# Minibinder variants against the reductase HsaB

The site on HsaB, the reductase subunit of a flavin-dependent monooxygenase, poses a mixed chemical problem. An extended N-terminal segment exposes backbone groups that need hydrogen-bond partners, while the neighboring surface mingles aromatic, polar and charged side chains. The starting 85-residue minibinder pairs its fourth strand with that segment, rests its first helix against it, and extends a loop over the surface nearby.

Target sequence: MSSHLASGIAPERFKKVFRRYPAGVVVVTADAGRGPVGFTATSLTSLSLAPPLVSFGIALTGSSWPTIERASSAVVNFLGAEQEPLARTFATSGIDRFAAPTAWRRLPEGEPVLDGVAGWLRLSIQQIVPAGDHRIVVGRVEEAAHDDGRRPLLFHDGRYLAL

Starting binder: SIREKVIRAFEEFFRENRAEFERILGGPLRLLPDVEFSNGLTLSGQPEDVYTFRFDNGSAADVYLAVNPDNDDDDEMFVQAYRED

Here is the predicted structure of the unmutated complex.
């Protein structure tokens, strides 16, 4: 077992500021050959157009990290305003997130994608950068899809909101 | 249990690193016996289980365990020590 000691600001002081920052809600999905995984995230960032890059954070304590660590690809699913239950499912520990009623399918390349999303990006994983108790995953966008008829799901002050 | 594993690992880590904890938090320190558990979310909305250990001067350590499902020897423990004041 490796152990890491750090010191710093009390967690509640940090969180109190960040609760004021609204974010879009995505679910990152992947399958490295041992079955689908996925987790809800609000840390998606666009990085570059040439080449087309995005990044997201993943907690080392999360159940999806062992799969993401091994994966060569992932999908970012942009959740629609009606999909708060799906966001909650992919933020819940200790359940099979891909069991019914979760509606999902595989892309031809094998990655899981969630049905009914506002859009999705298929990524090839380029780099994983250490960041404390998290990793920053940089992905190159290989394929994209969107649904013009769907409004985004937001997360703000611990609550899901629709635009 | 995961709770018992965290408690044993943290108590051993504290014993081995007492001087560093006392430098960071202001010592001398006595570890209090009660351990708090919180099932919360990270700032990005991901699930995060936190075990909070408290010291007699009001300081604390939040402990996170990253479990390797294939090998317990590859587990990682993250400890954030902080003063409340």
């Amino acid at each position: 077992m490796s152990s890491h000691l750090a010191s710093g600001i009390a967690p509640e002081r940090f969180k109190k500021v960040f609760r004021r920052y609204p974010a879009g809600v995505v679910v990152v999905t992947a399958d490295a050959g041992r079955g689908p995984v996925g987790f809800t995230a609000t840390s998606l960032t666009s990085l570059s157009l040439a080449p087309p890059l995005v990044s997201f954070g993943i907690a080392l304590t999360g159940s999806s990290w062992p799969t993401i660590e091994r994966a060569s690809s992932a999908v970012v699913n942009f959740l629609g305003a009606e999909q708060e239950p799906l966001a909650r499912t992919f933020a819940t520990s200790g359940i099979d997130r891909f069991a019914a009623p979760t509606a999902w399918r595989r892309l031809p390349e094998g990655e899981p994608v969630l049905d009914g999303v506002a859009g999705w990006l298929r990524l090839s994983i380029q780099q994983i950068v250490p960041a404390g108790d998290h990793r920053i995953v940089v992905g190159r966008v290989e394929e994209a899809a969107h649904d013009d008829g769907r409004r985004p799901l937001l997360f703000h002050d611990g609550r899901y909101l629709a635009l | 249990s995961i709770r018992e594993k965290v408690i044993r690992a943290f108590e051993e880590f504290f014993r081995e690193n007492r001087a560093e904890f006392e430098r960071i938090l202001g010592g001398p320190l006595r570890l209090l016996p009660d351990v708090e558990f919180s099932n919360g979310l990270t700032l990005s909305g991901q699930p995060e289980d936190v075990y909070t250990f408290r010291f007699d001067n009001g300081s604390a350590a939040d402990v996170y365990l990253a479990v390797n499902p294939d090998n317990d020897d590859d587990d990682e423990m993250f400890v954030q020590a902080y003063r409340e004041d």

All structures and binding outcomes here are computed, not measured.

## 1. S44I and R83F

Judged against the starting design, the S44I/R83F variant's predicted hold on the target is neither firmer nor looser. Loop residue 44 trades hydrogen bonds with target T42 for packing on target H134, perhaps an even exchange. Position 83 only grazes target A10 with either side chain. The starting design remains the current lead.

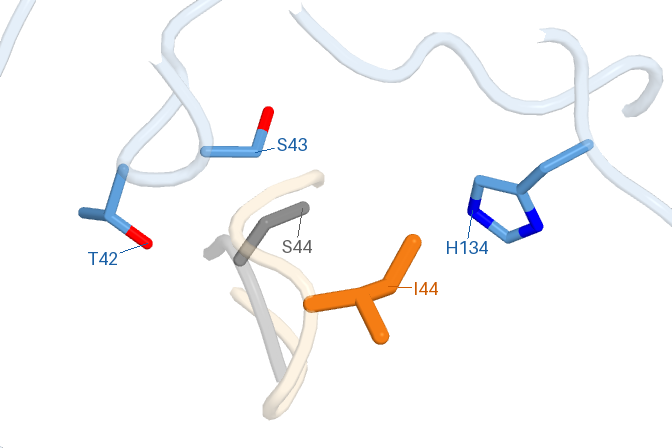
S44I beside target T42, S43 and H134, with the old side chain gray, the new one orange and target residues blue. Here and below, any dashes link polar atoms that lie close in one sampled model; the text goes by what most predictions agree on, which may be fewer bonds.

## 2. T42V and A81S

For the binder carrying T42V and A81S, the modelled association is on par with the current lead. On strand 4, S81 keeps the backbone pairing with target A6 and G8 and adds a hydrogen bond to the A6 backbone. Loop residue 42 loses only a marginal contact with target H134. Neither mutation is kept.

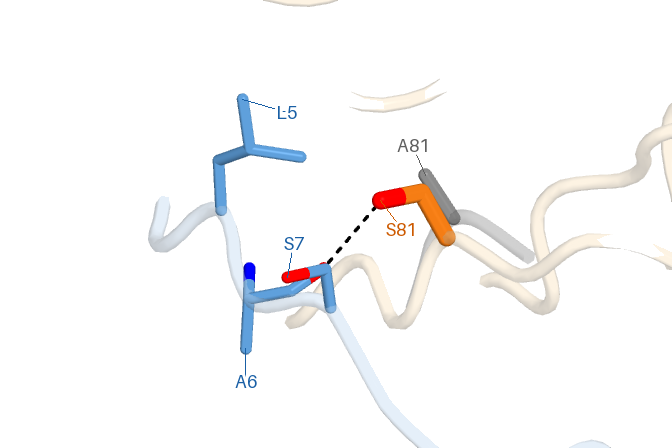
A81S with target L5, A6 and S7.

## 3. K5D and E48L

K5D and E48L together are predicted to weaken binding. E48L removes a loop charge near the similarly negative target D133 and packs on target T61, which looks helpful. In helix 1, K5D loses just a faint touch on target M1. These contacts do not explain the decline, and both mutations are dropped.

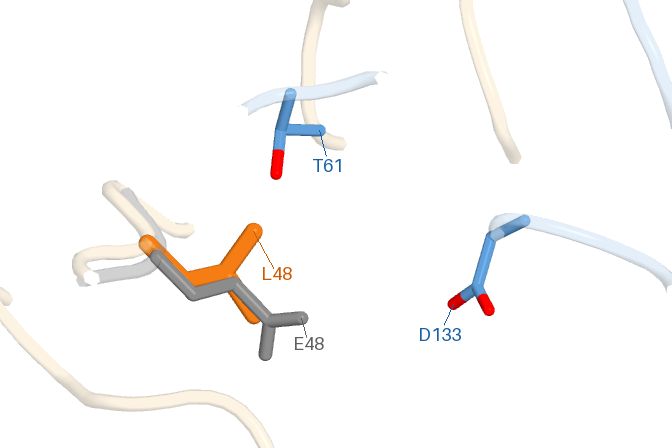
E48L with target T61 and D133.

## 4. V79M and Y82E

The model suggests that V79M with Y82E leaves affinity far lower than before, with no reliable placement of the binder. In the retained lead's strand 4, V79 pairs with target H4 and A6 and packs on L5, while Y82 covers target A10 and P11. Losing a strand-favoring valine or putting charge on that nonpolar patch could each be responsible.

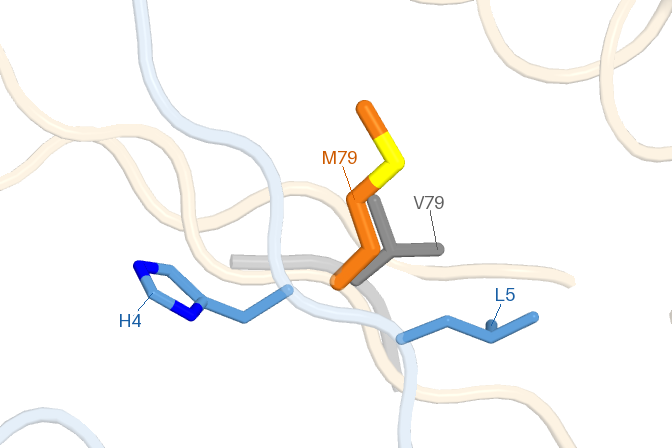
V79M laid onto the earlier design's pose, with target H4 and L5.

## 5. A60V and Q80Y

Against the current lead, the A60V/Q80Y variant's computed hold is firmer. On strand 4, Q80 touches only target S7, whereas Y80 lies across A6, S7, G8 and P11 and hydrogen-bonds to the backbone of G8 and I9. Binder A81 loses its backbone bond to target G8. Position 60, on strand 3, makes no lasting contact, so the tyrosine is the likelier contributor, though it is not tested alone. Both mutations carry forward.

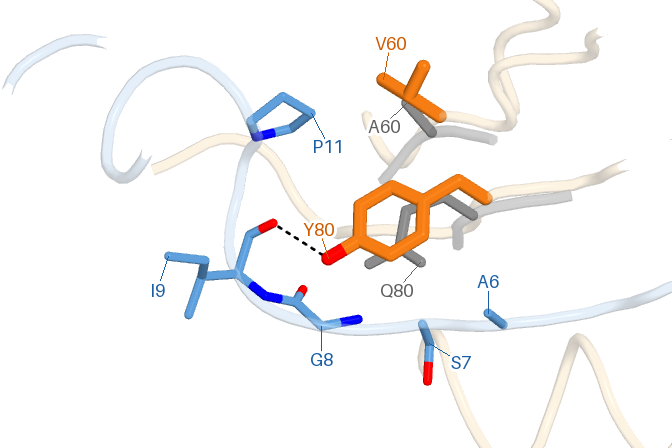
Q80Y and A60V with target A6, S7, G8, I9 and P11.

## 6. E20R and F78N

With E20R and F78N, the predicted association is disfavored relative to the current lead. Helix position 20 contacts target L5 either way. On strand 4, F78 spans target H4, L60 and D133, but the smaller N78 reaches only H4, suggesting that the ring helps bridge the N-terminal segment and the adjacent loops. The lead stands.

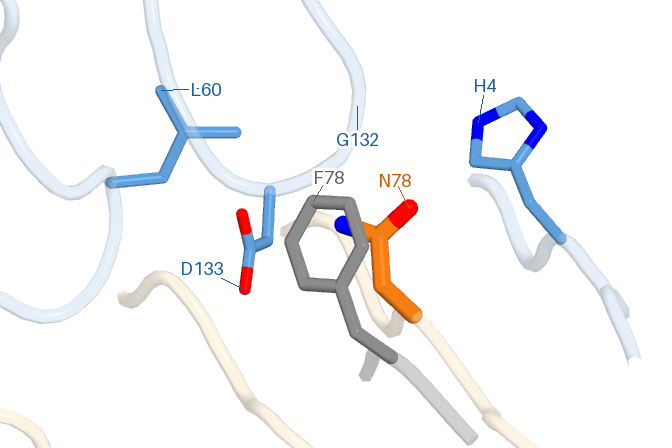
F78N with target H4, L60, G132 and D133.

## 7. T42Y and G45M

The expected effect of T42Y and G45M is to strengthen binding. Where the loop's glycine only skims the surface, M45 nestles against target T40, A41, T42, F155 and Y160. Binder residue 42 shifts from target H134 to K15. The added nonpolar burial plausibly outweighs the lost backbone pairing of binder S44 with target T42. This variant becomes the current lead.

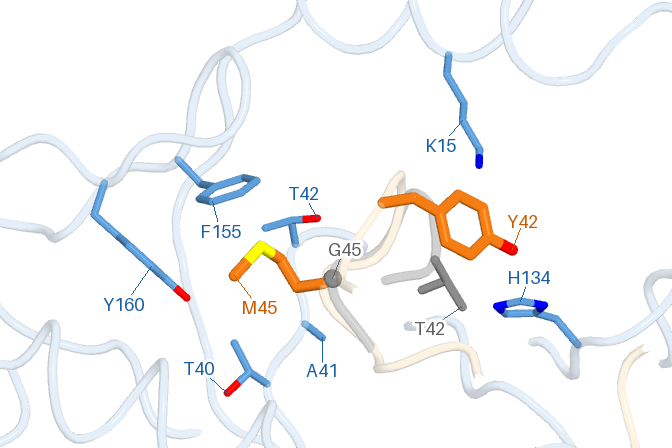
G45M and T42Y with target K15, T40, A41, T42, H134, F155 and Y160.

## 8. F13L and Y82A

The model suggests that F13L with Y82A leaves affinity much lower. In helix 1, L13 keeps target S3 but loses L5, and on strand 4, A82 keeps target P11 but loses A10. Both mutations remove aromatic cover from the target's N-terminal segment, so either may account for the drop. Neither is kept.

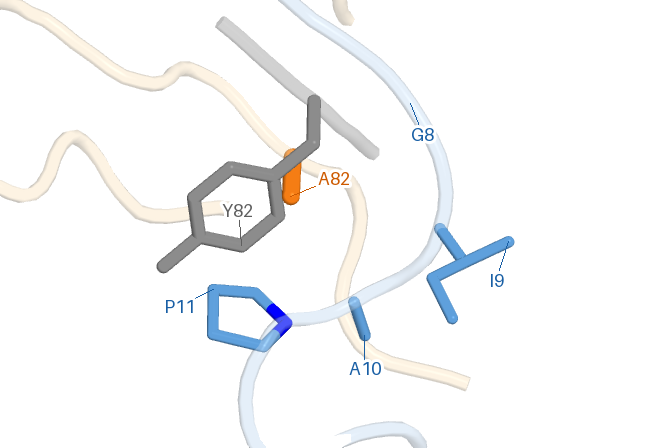
Y82A with target G8, I9, A10 and P11.

## 9. S44K and V79N

Compared with the current lead, the S44K/V79N variant's predicted hold is far looser, and its bound position is uncertain. Lysine brings a long, charged side chain to a loop site that lightly brushes target T42 and H134. Asparagine puts a polar group with poor strand preference where valine meets target L5. Either could be disruptive, and both are discarded.

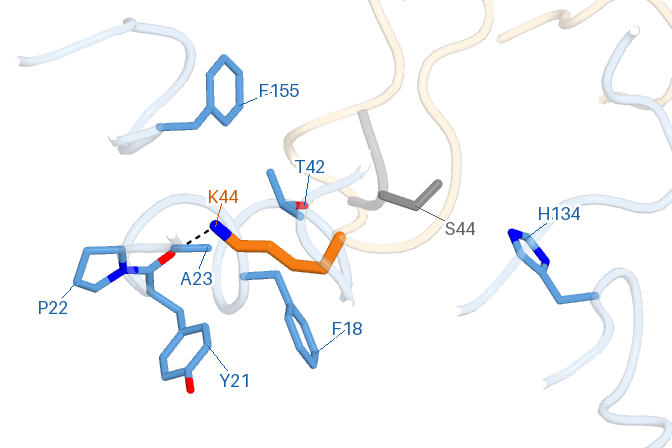
S44K with target F18, Y21, P22, A23, T42, H134 and F155.

## 10. A66W and Y80I

For the binder carrying A66W and Y80I, the modelled association is strongly disfavored, and no dependable complex emerges. On strand 3, A66 sits against target L60 and T61, where tryptophan may not fit. Isoleucine at 80 lacks the ring and hydroxyl that engage the target around G8. The lead is unchanged.

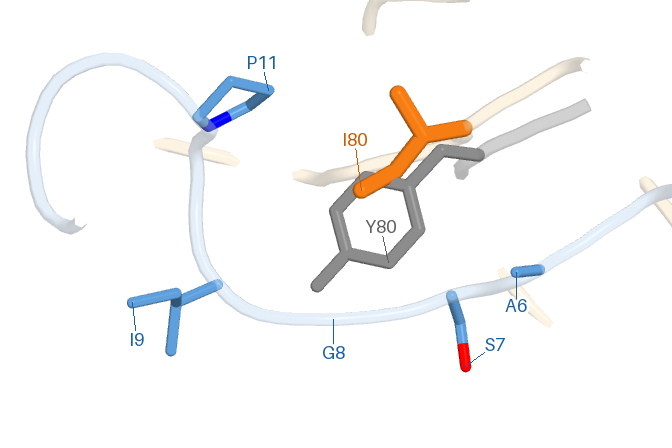
Y80I with target A6, S7, G8, I9 and P11.

## 11. Y82V and E84S

Y82V and E84S are predicted to weaken binding greatly, leaving the binder's placement unresolved. Loop residue E84 hardly reaches target A10, so suspicion falls on removing the Y82 ring from target A10 and P11. Glutamate, alanine and valine at 82 all accompany large losses, though always with a second mutation. The pair is dropped.

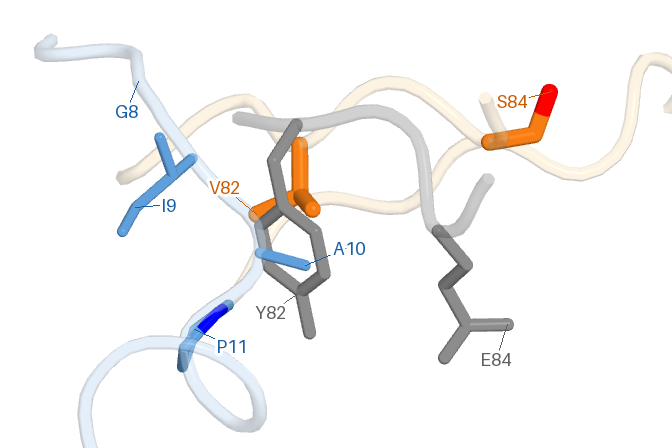
Y82V and E84S laid onto the earlier design's pose, with target G8, I9, A10 and P11.

## 12. Q46D and A81L

The model suggests that Q46D with A81L leaves affinity higher than before. Loop residue 46 gives up target F39 and G57 through A59 for a salt bridge with target K15. L81 adds packing on target L5 and S7 and restores the backbone bond to G8. Meanwhile, binder L43 moves from target F14 and F18 to F155. Charge pairing, fuller strand packing or both may explain the gain, and both mutations join the lead.

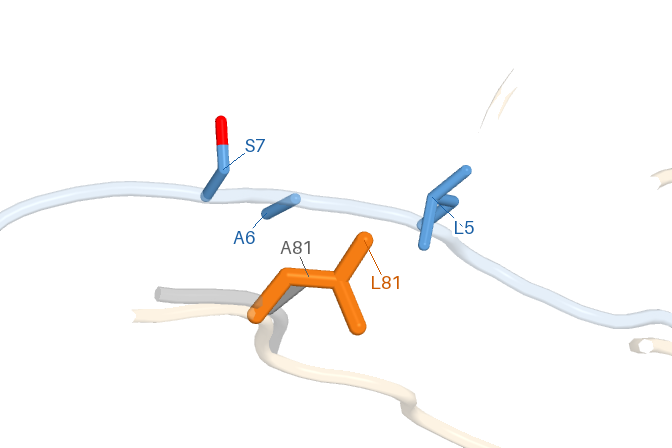
A81L with target L5, A6 and S7.

## 13. Y42F and F78Y

Judged against the current lead, the Y42F/F78Y variant's computed hold is looser. The lead's Y42 now rests on target R19 and F155, while F42 moves to F14, K15 and F18. Binder S44 also loses hydrogen bonds to target T42 and H134. Y78 keeps the phenylalanine's partners, so the loop rearrangement may be the cost, although the added hydroxyl could also matter. The lead stays.

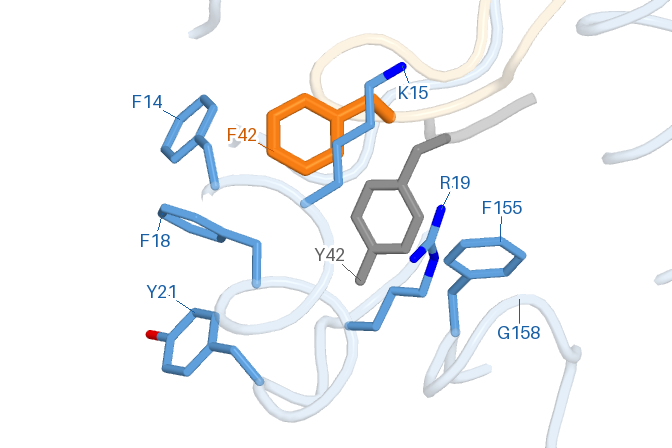
Y42F with target F14, K15, F18, R19, Y21, F155 and G158.

## 14. L43F and F78Y

With L43F and F78Y, the predicted association is disfavored relative to the current lead. Loop residue L43 fits against target T40, T42 and F155, but the bulkier F43 contacts only F18. This time Y78 loses target D133. Because this variant and the previous one share F78Y, a poorly accommodated hydroxyl could contribute to both declines. Neither mutation is adopted.

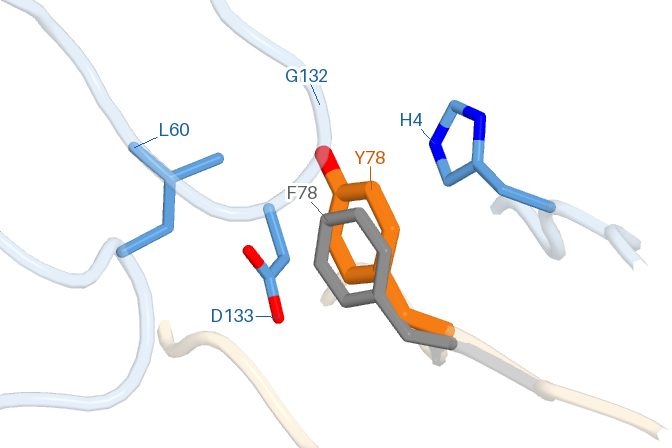
F78Y with target H4, L60, G132 and D133.

## 15. E48V and Y80Q

The expected effect of E48V and Y80Q is to weaken binding. The lead's E48 now forms a salt bridge with target R97, which valine cannot make. Returning position 80 to glutamine shrinks its footprint to target S7 and removes the hydrogen bonds to G8 and I9. Both losses plausibly count, and the lead is retained.

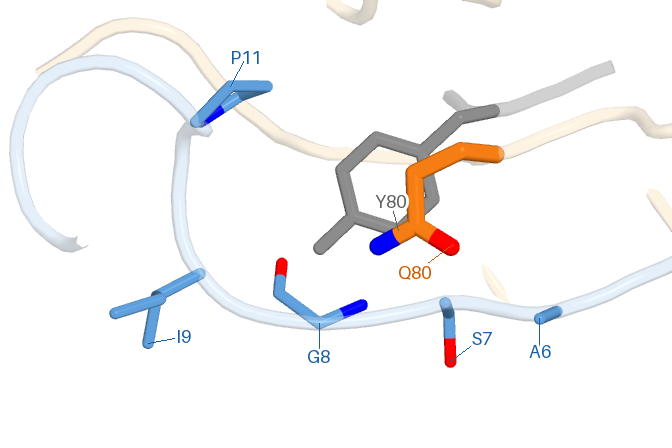
Y80Q with target A6, S7, G8, I9 and P11.

## 16. F21R and A66K

The model suggests that F21R with A66K leaves affinity far lower. In helix 1, R21 gives up the phenylalanine's contact with target L5. K66 still meets target L60 and T61, but brings bulk and charge beside a nonpolar side chain. Either change could spoil hydrophobic packing, and neither is kept.

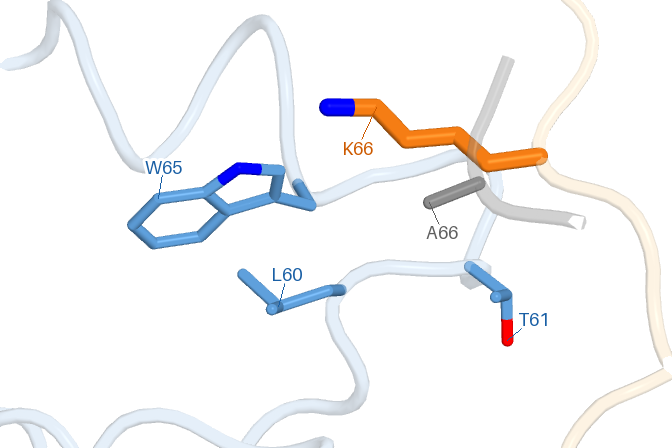
A66K with target L60, T61 and W65.

## What HsaB wants from a binder

The best design is variant 12, which carries T42Y, G45M, Q46D, A60V, Q80Y and A81L. Its predicted binding is far better than the starting design's, and its interface is modelled with confidence.

Final binder: SIREKVIRAFEEFFRENRAEFERILGGPLRLLPDVEFSNGLYLSMDPEDVYTFRFDNGSVADVYLAVNPDNDDDDEMFVYLYRED

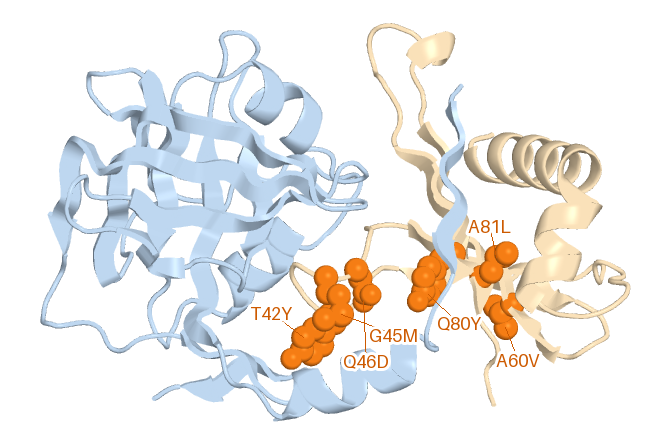
The final complex, with the target pale blue, the binder pale orange and side chains that differ from the start as orange spheres.

The predictions favor a binder strand, residues 77 to 81, paired backbone to backbone with target S2, H4, A6 and G8. Nonpolar binder residues F13, F21, V79 and L81 surround target L5. Aromatic rings extend the interface: F78 between target H4 and L60, Y80 with its hydroxyl available to the target backbone, and Y82 over target A10 and P11.

In the binder loop, the predictions favor hydrophobic packing alongside complementary charges. Y42 and L43 meet target F155, M45 ends up on target F14 and F18, and the small S44 hydrogen-bonds around target T42. The acidic D46 and E48 pair with target K15 and R97, respectively.

Since the mutations come in pairs, preferences at single positions remain inferences. With that limit, the predictions argue against removing the rings at binder positions 13, 21, 78, 80 and 82, adding a hydroxyl at 78, replacing V79 with methionine or asparagine, making 48 nonpolar, or placing a large side chain at 66.